# Swaps in a minibinder against the acetylase RimI

The binder covered a surface of Flavobacteriales ribosomal protein S18 acetylase RimI that combined a hydrophobic pocket, exposed backbone and a helix rich in acidic residues. The 72-residue minibinder met the pocket and backbone with its N-terminal loop and laid its strands against the helix.

Target sequence: MNIRPYKKKDHAACMGIIKSNTPEFFAMDEVPLFEEWLIAQEKGLLAHDVSEKEYYFVLEEDDNVLGCAGYLLVKNSNEIFLSWGMVNRKFQKLGYGKKLLEYRFKSISQNYPDKKIALATTQDIAPFFEKYGFKTTNIKPKFYSESLDRYEMEK

Starting design: MVFSERPGIPADRLLFQERKEWKDENGTEYTVTIYVFRNSDGSITVEIIILIRDDPNSLDWELFKFTIKIPQ

A model of the two together, with the target as the first chain:
């Protein structure tokens, strides 16, 4: 098992990962939005206007990309946002989500030790982040789809 | 454990979101989503996302995205 920076060659695998989690954990219309994020990373551009810096990583095992996750540094702000973290649906419950999260915490601690960490997720996933000290600060019902609420969380 | 997160918009607050979905007589599906965000500089971003899909079992979409920035 290895976690490394995202590369253009990982594009198809990462698209497979989000598709494997759709529609249960991502809305159908988020799939093309995620592809725009990936293309920005490949081109060394920022996907979001609030970002000063964006980072993306993949988790691979036996030369298979099984998960991906990243974070962004907000312009003129004390905030880091976890971004587009997911694991291939077929490889869930093997601790890969925890490893990706811990990798990002280590990276953030080394690069941005004094920054606040925030994220947006959905109702079924919010309890996972609560185990890491995140608290819900806002809920927007049905924000992503009829079945997917937006949970904004900070630690 | 399964996890998912999206990039938050930390200084930007979602002010408005609307989603409309329909099918035409040929079975083509349309989704129009409007997002209104407040940016960190106080300006407003309006995003209009149009997705068109001919096959309900496919993730092949035609995507059109329009972004309008309204200065403060």
């Amino acid at each position: 098992m290895n976690i490394r920076p995202y590369k253009k060659k990982d594009h198809a695998a990462c698209m497979g990962i989000i598709k494997s989690n759709t529609p249960e954990f991502f809305a159908m219309d988020e799939v093309p939005l995620f592809e725009e994020w990936l293309i920005a990373q490949e081109k060394g551009l920022l996907a979001h206007d609030v970002s000063e810096k964006e980072y993306y990583f993949v988790l691979e095992e036996d030369d298979n990309v099984l998960g991906c996750a990243g974070y962004l540094l907000v312009k003129n702000s004390n905030e880091i946002f976890l971004s587009w973290g997911m694991v291939n649906r077929k490889f869930q419950k093997l601790g890969y989500g925890k490893k990706l999260l811990e990798y990002r915490f280590k990276s953030i601690s080394q690069n941005y030790p004094d920054k606040k960490i925030a994220l947006a997720t959905t109702q079924d996933i919010a309890p996972f982040f609560e185990k890491y000290g995140f608290k819900t600060t806002n809920i927007k019902p049905k924000f992503y789809s009829e079945s997917l609420d937006r949970y904004e969380m900070e630690k | 454990m399964v996890f998912s997160e999206r990039p938050g918009i930390p200084a930007d607050r979602l002010l408005f979101q609307e989603r409309k979905e329909w099918k035409d007589e040929n079975g083509t599906e349309y989704t129009v989503t409007i997002y209104v965000f407040r940016n960190s500089d106080g300006s407003i971003t309006v995003e209009i996302i149009i997705l068109i899909r001919d096959d309900p079992n496919s993730l092949d979409w035609e995507l059109f995205k329009f972004t309008i920035k309204i200065p403060q």

All structures and outcomes were computed by prediction, and none was confirmed by experiment. Each mutant was built from, and compared with, the working design, meaning the best design up to that point.

## F3T

Engineered into the starting design, F3T was predicted to preserve binding. Phenylalanine had filled a pocket formed by target G85, M86, V87, G97, L100, F128 and F129, whereas threonine reached only G97 and F128. The contacts did not explain this tolerance, and the swap was not kept.

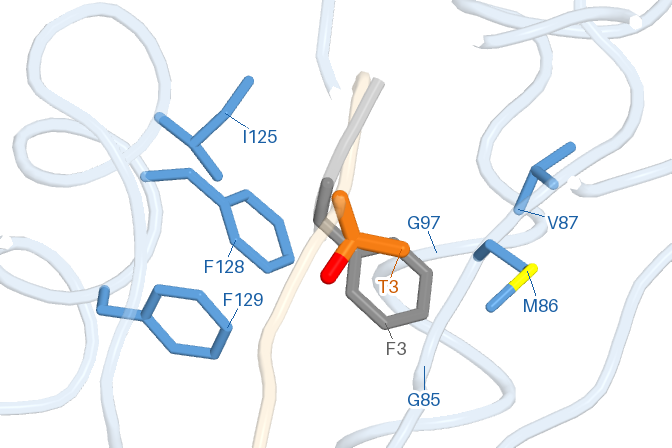
F3T near target M86, V87, F128 and F129, with the old side chain gray, the new one orange and target residues blue. Each close-up shows one of several predicted models, with close polar atoms joined by dashes; the description keeps to bonds found in a majority of the models.

## S4R and P10R

This mutant's affinity was estimated to be lower than that of the working design. In the binder's loop, S4 had hydrogen-bonded through its backbone to target T121, and P10 had rested against target V74 and F81. The mutant could not be placed reliably, so crowding by either arginine remained conjecture.

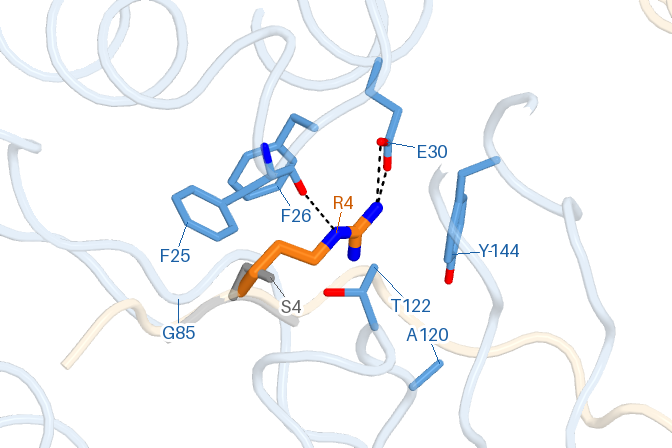
S4R beside target F25, F26 and A120.

## R6K

The R6K mutant was modelled as binding about as well as the working design. Lysine retained the salt bridge to target E30 and the hydrogen bond to the backbone of target F25, suggesting that either positive side chain suited this loop position. The working design stayed unchanged.

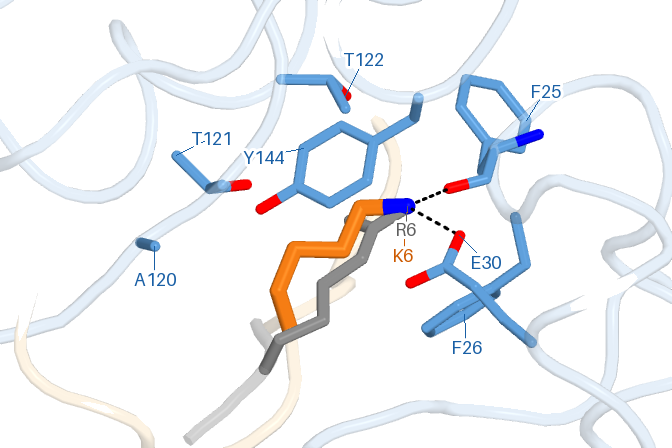
R6K among target F25, F26, E30 and Y144.

## V2E and D12E

Together, the loop swaps V2E and D12E left predicted binding about the same and were not adopted. Binder E2 gave up valine's contact with target I125 but hydrogen-bonded to target Q92, possibly an even trade. Position 12 had no lasting target contact in either form.

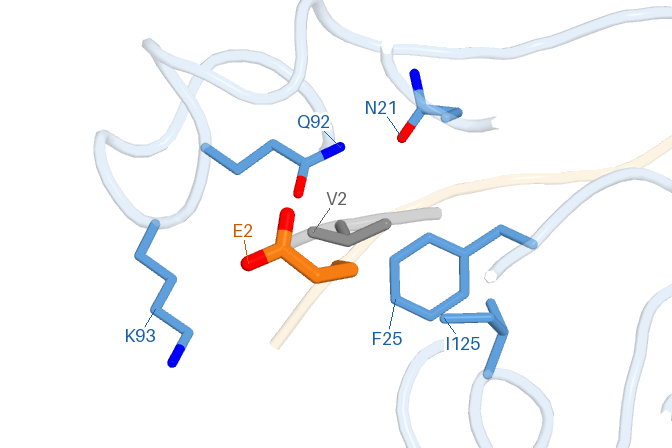
V2E near target F25, Q92 and I125.

## M1Q and P7L

Estimated affinity rose with M1Q and P7L, and both entered the working design. Binder Q1 still touched target F128 and added a backbone hydrogen bond with target K93. Binder L7 kept proline's contacts with target H48 and W84, while the backbone of binder F3 gained a bond to target Q92. The loop may have settled more favorably, but neither swap could be credited alone.

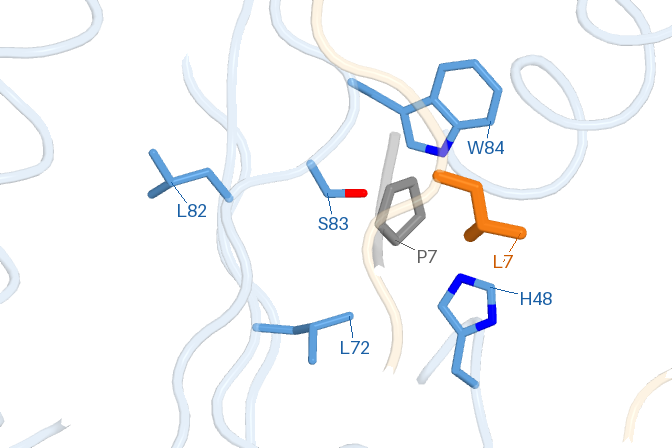
P7L beside target H48, S83 and W84.

## Q1M and Y35F

This mutant was predicted to be a weaker binder than the working design. Restoring methionine removed the backbone bond with target K93. On the binder's second strand, F35 still touched target L33 but lacked the hydroxyl that had bonded to target D29. Either loss could have mattered.

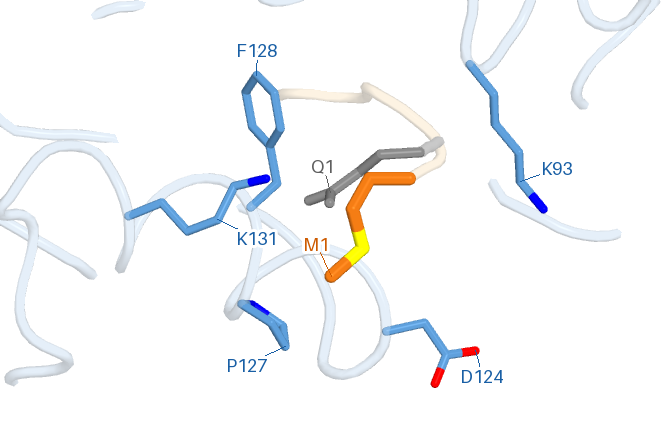
Q1M near target K93 and F128.

## R6K and L63I

Introduced together, R6K and L63I tightened predicted binding and were carried forward. Binder K6 held the salt bridge to target E30 and added contact with target T121. On the fourth strand, I63 touched target P32 as leucine had. The earlier neutral result for R6K hinted at a role for L63I, although the background had since changed.

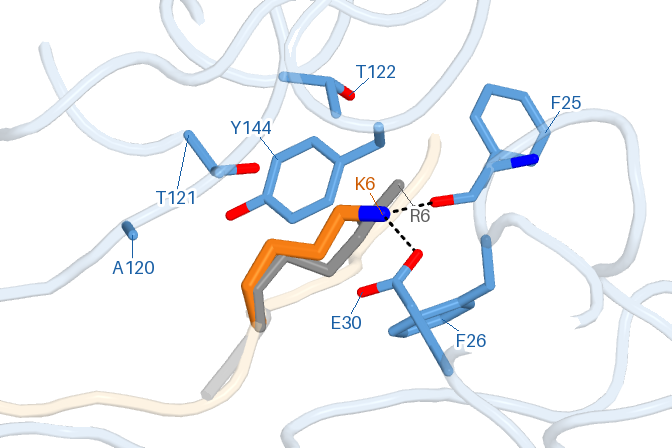
R6K beside target E30, A120 and T121.

## L7I and Y35F

This mutant's computed affinity fell far below that of the working design. Binder I7 still touched target H48 and W84, but F35 lost tyrosine's contacts with target D29 and L33. Both mutants containing Y35F had now fared worse, which implicated the hydroxyl without isolating it.

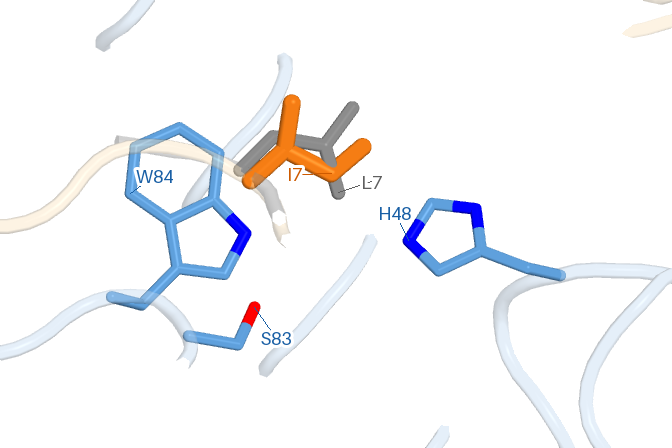
L7I beside target H48, S83 and W84.

## E47Y

The E47Y mutant was predicted to be a far stronger binder and became the working design. On the third strand, glutamate had sat close to the like charge of target E36, whereas tyrosine lay against target L33 and E36. Replacing repulsion with packing probably explained the gain, though contacts also shifted elsewhere, including loss of the bond between binder Q1 and target K93.

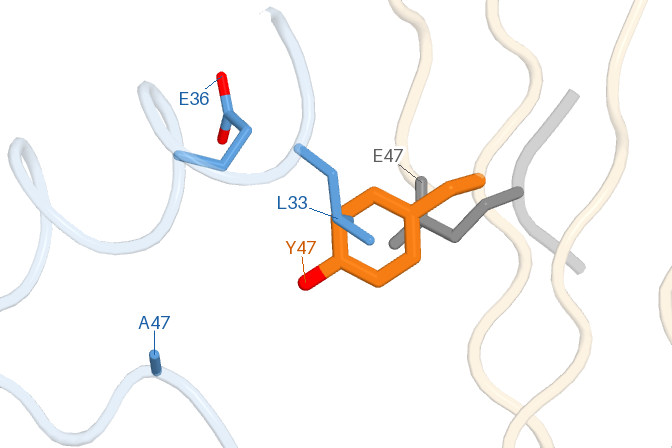
E47Y near target L33, E36 and A47.

## T31M

Engineered into the working design, T31M greatly loosened predicted binding. Neither residue at this second-strand position touched the target consistently. Elsewhere, binder I9 and P10 lost contact with target V50, and binder S40 lost a hydrogen bond to target D49, but no local contact explained the drop.

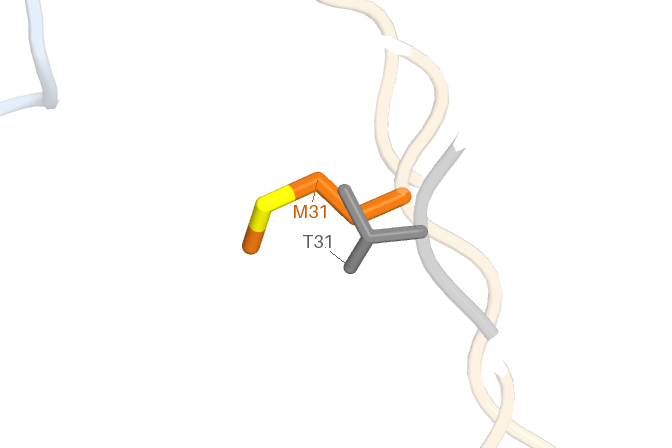
T31M, with no target residue close enough to be drawn.

## I9W

The I9W mutant's affinity was estimated to be far lower than that of the working design. Isoleucine had rested on target V50, while tryptophan only grazed target H48, F81 and R150. The salt bridge from binder R13 to target D49 also disappeared, suggesting that the bulky ring had displaced this part of the loop.

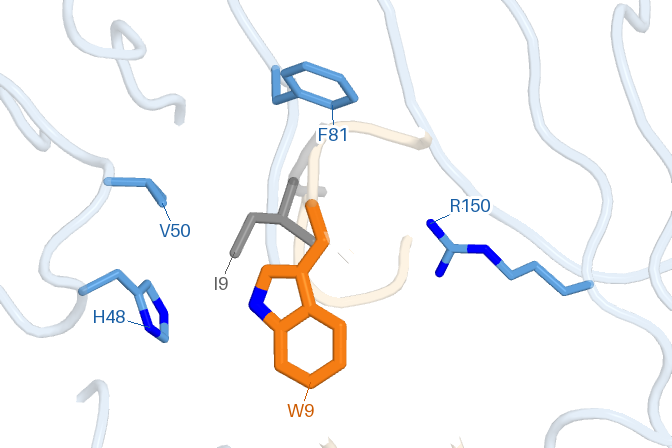
I9W among target H48, V50, F81 and R150.

## E5R and R53S

This mutant was modelled as a far weaker binder than the working design. In the loop, E5 had formed a salt bridge with target R104 and hydrogen bonds to the backbone of target S83 and G85. On the third strand, R53 had touched target M28. No reliable pose emerged. Charge reversal beside target R104 was a plausible cause, though the swaps were not separated.

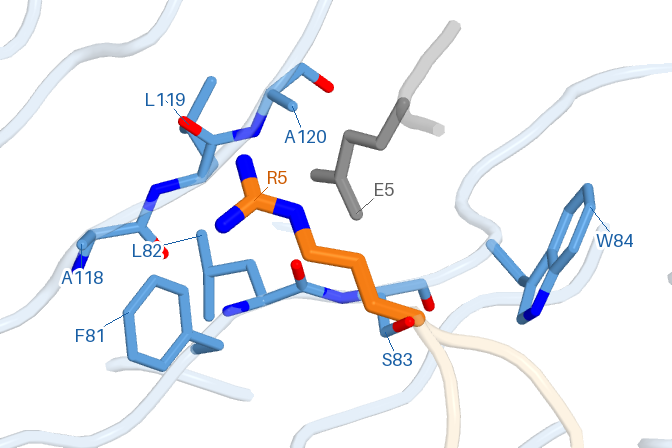
E5R, laid onto the earlier design's pose, near target L82, S83 and W84.

## R13Q and N39D

Combined, R13Q and N39D sharply weakened predicted binding. In the loop, Q13 kept contact with target V50 but lost arginine's salt bridge to target D49. On the second strand, D39 put a negative charge against that same aspartate. Both swaps may therefore have worsened the charge match.

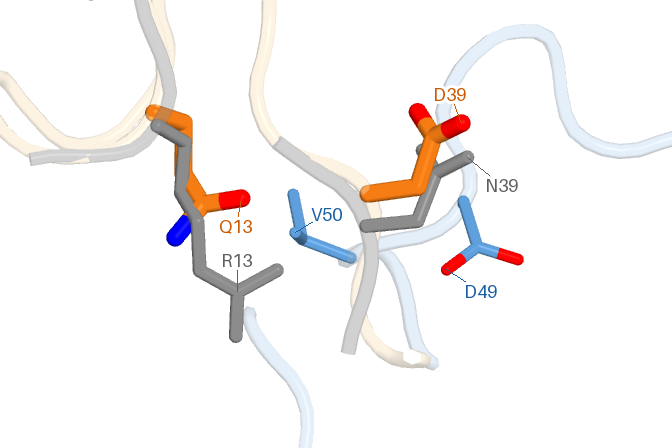
R13Q and N39D beside target D49 and V50.

## T31M and R53W

This mutant's estimated affinity was close to that of the working design, which was retained. Binder W53 touched target M28 as arginine had, and M31 now reached target D29. Because T31M alone had been costly, R53W apparently offset it, by a route the contacts did not reveal.

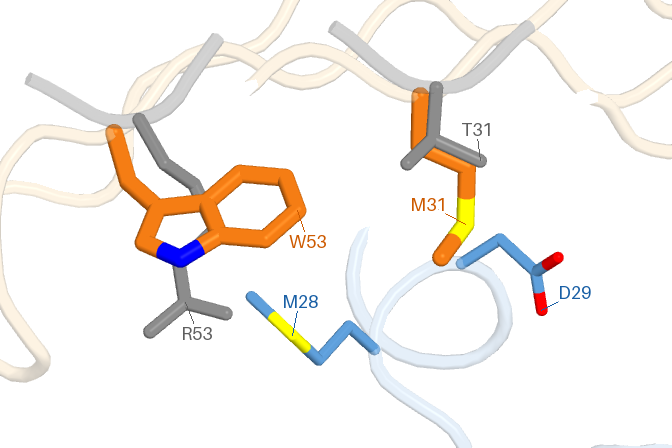
R53W and T31M near target M28 and D29.

## E29T

The E29T mutant was essentially no different from the working design in predicted binding and was not kept. Consistent with this, neither side chain at this second-strand position engaged the target steadily.

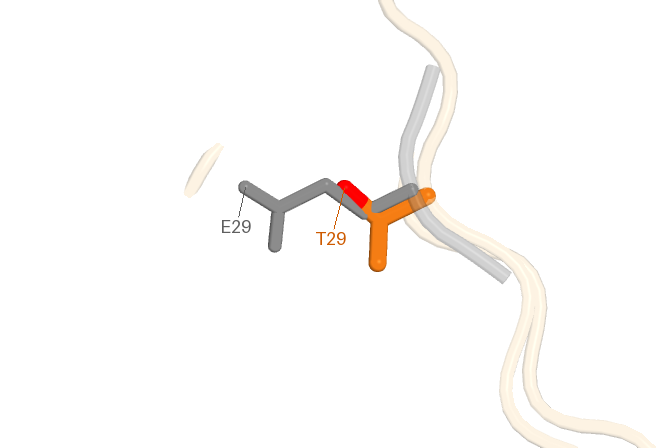
E29T, with no target residue near enough to be shown.

## I63R

Placed in the working design, I63R loosened predicted binding. Isoleucine had lain against target P32 and E36. Arginine formed salt bridges with target E35 and E36, but binder T33 lost its hydrogen bond to target D29, and binder W61 lost contact with target K19. Surface salt bridges compete with water and may not have repaid those losses.

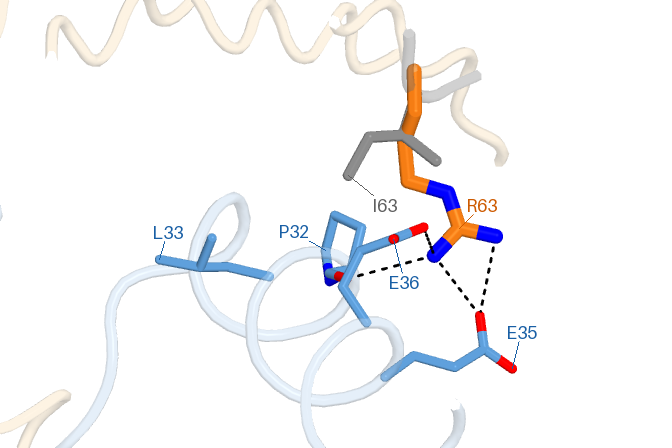
I63R beside target P32, E35 and E36.

## F3N

The F3N mutant's affinity was estimated to be far below that of the working design. Asparagine hydrogen-bonded to the backbone of target G97 but no longer reached target G85, M86, V87 or L100. Since threonine had been tolerated, lost bulk alone was an incomplete explanation. Burying a more polar amide may have cost more, or the pocket may have mattered more in this later background.

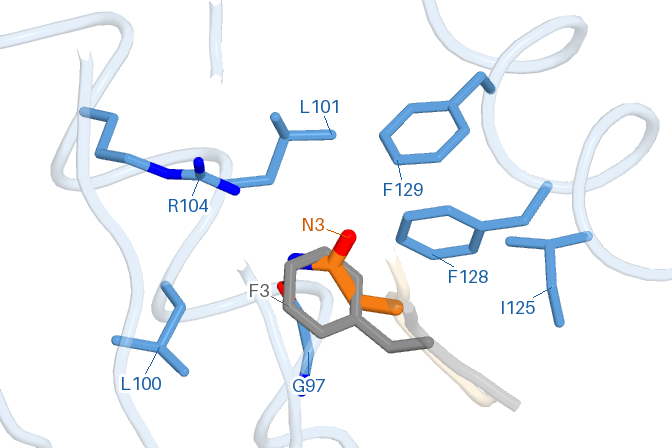
F3N among target G97, L100, F128 and F129.

## M1Q, R6K, P7L, E47Y and L63I combined

The best design overall was the one produced by E47Y, which also carried M1Q, R6K, P7L and L63I. Its interface was modelled with confidence, and its predicted binding was far stronger than that of the starting design.

Final design: QVFSEKLGIPADRLLFQERKEWKDENGTEYTVTIYVFRNSDGSITVYIIILIRDDPNSLDWEIFKFTIKIPQ

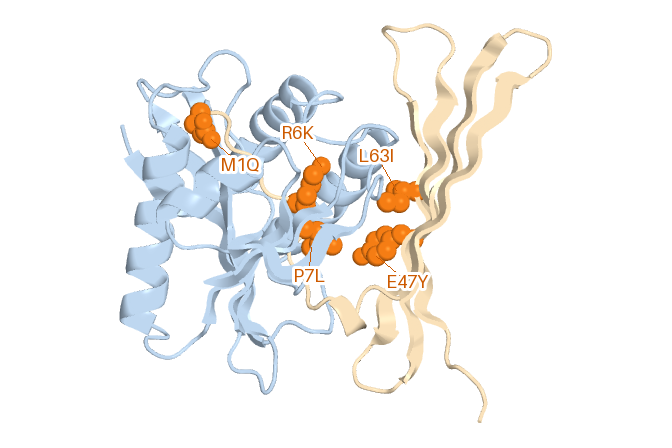
The final complex, with the target pale blue, the binder pale orange and side chains that differ from the start as orange spheres.

In the binder's loop, the predictions favored phenylalanine at position 3 in the hydrophobic pocket, although threonine was tolerated early. They also favored glutamate at 5 facing target R104 and a positive residue at 6 facing target E30. Further along, the preferred loop had leucine at 7 against target H48 and W84, isoleucine at 9 on target V50, and arginine at 13 paired with target D49.

On the strands, the predictions favored largely uncharged packing along the target's acidic helix: tyrosine at 47 against L33 and E36, tyrosine at 35 with its hydroxyl on D29, and isoleucine at 63 on P32. Single swaps argued against glutamate at binder position 47, asparagine at 3, tryptophan at 9, methionine alone at 31, and arginine at 63 despite its salt bridges. Paired swaps, less conclusively, argued against arginine at 4, 5 or 10, losing the hydroxyl at 35, and making the binder more negative near target D49.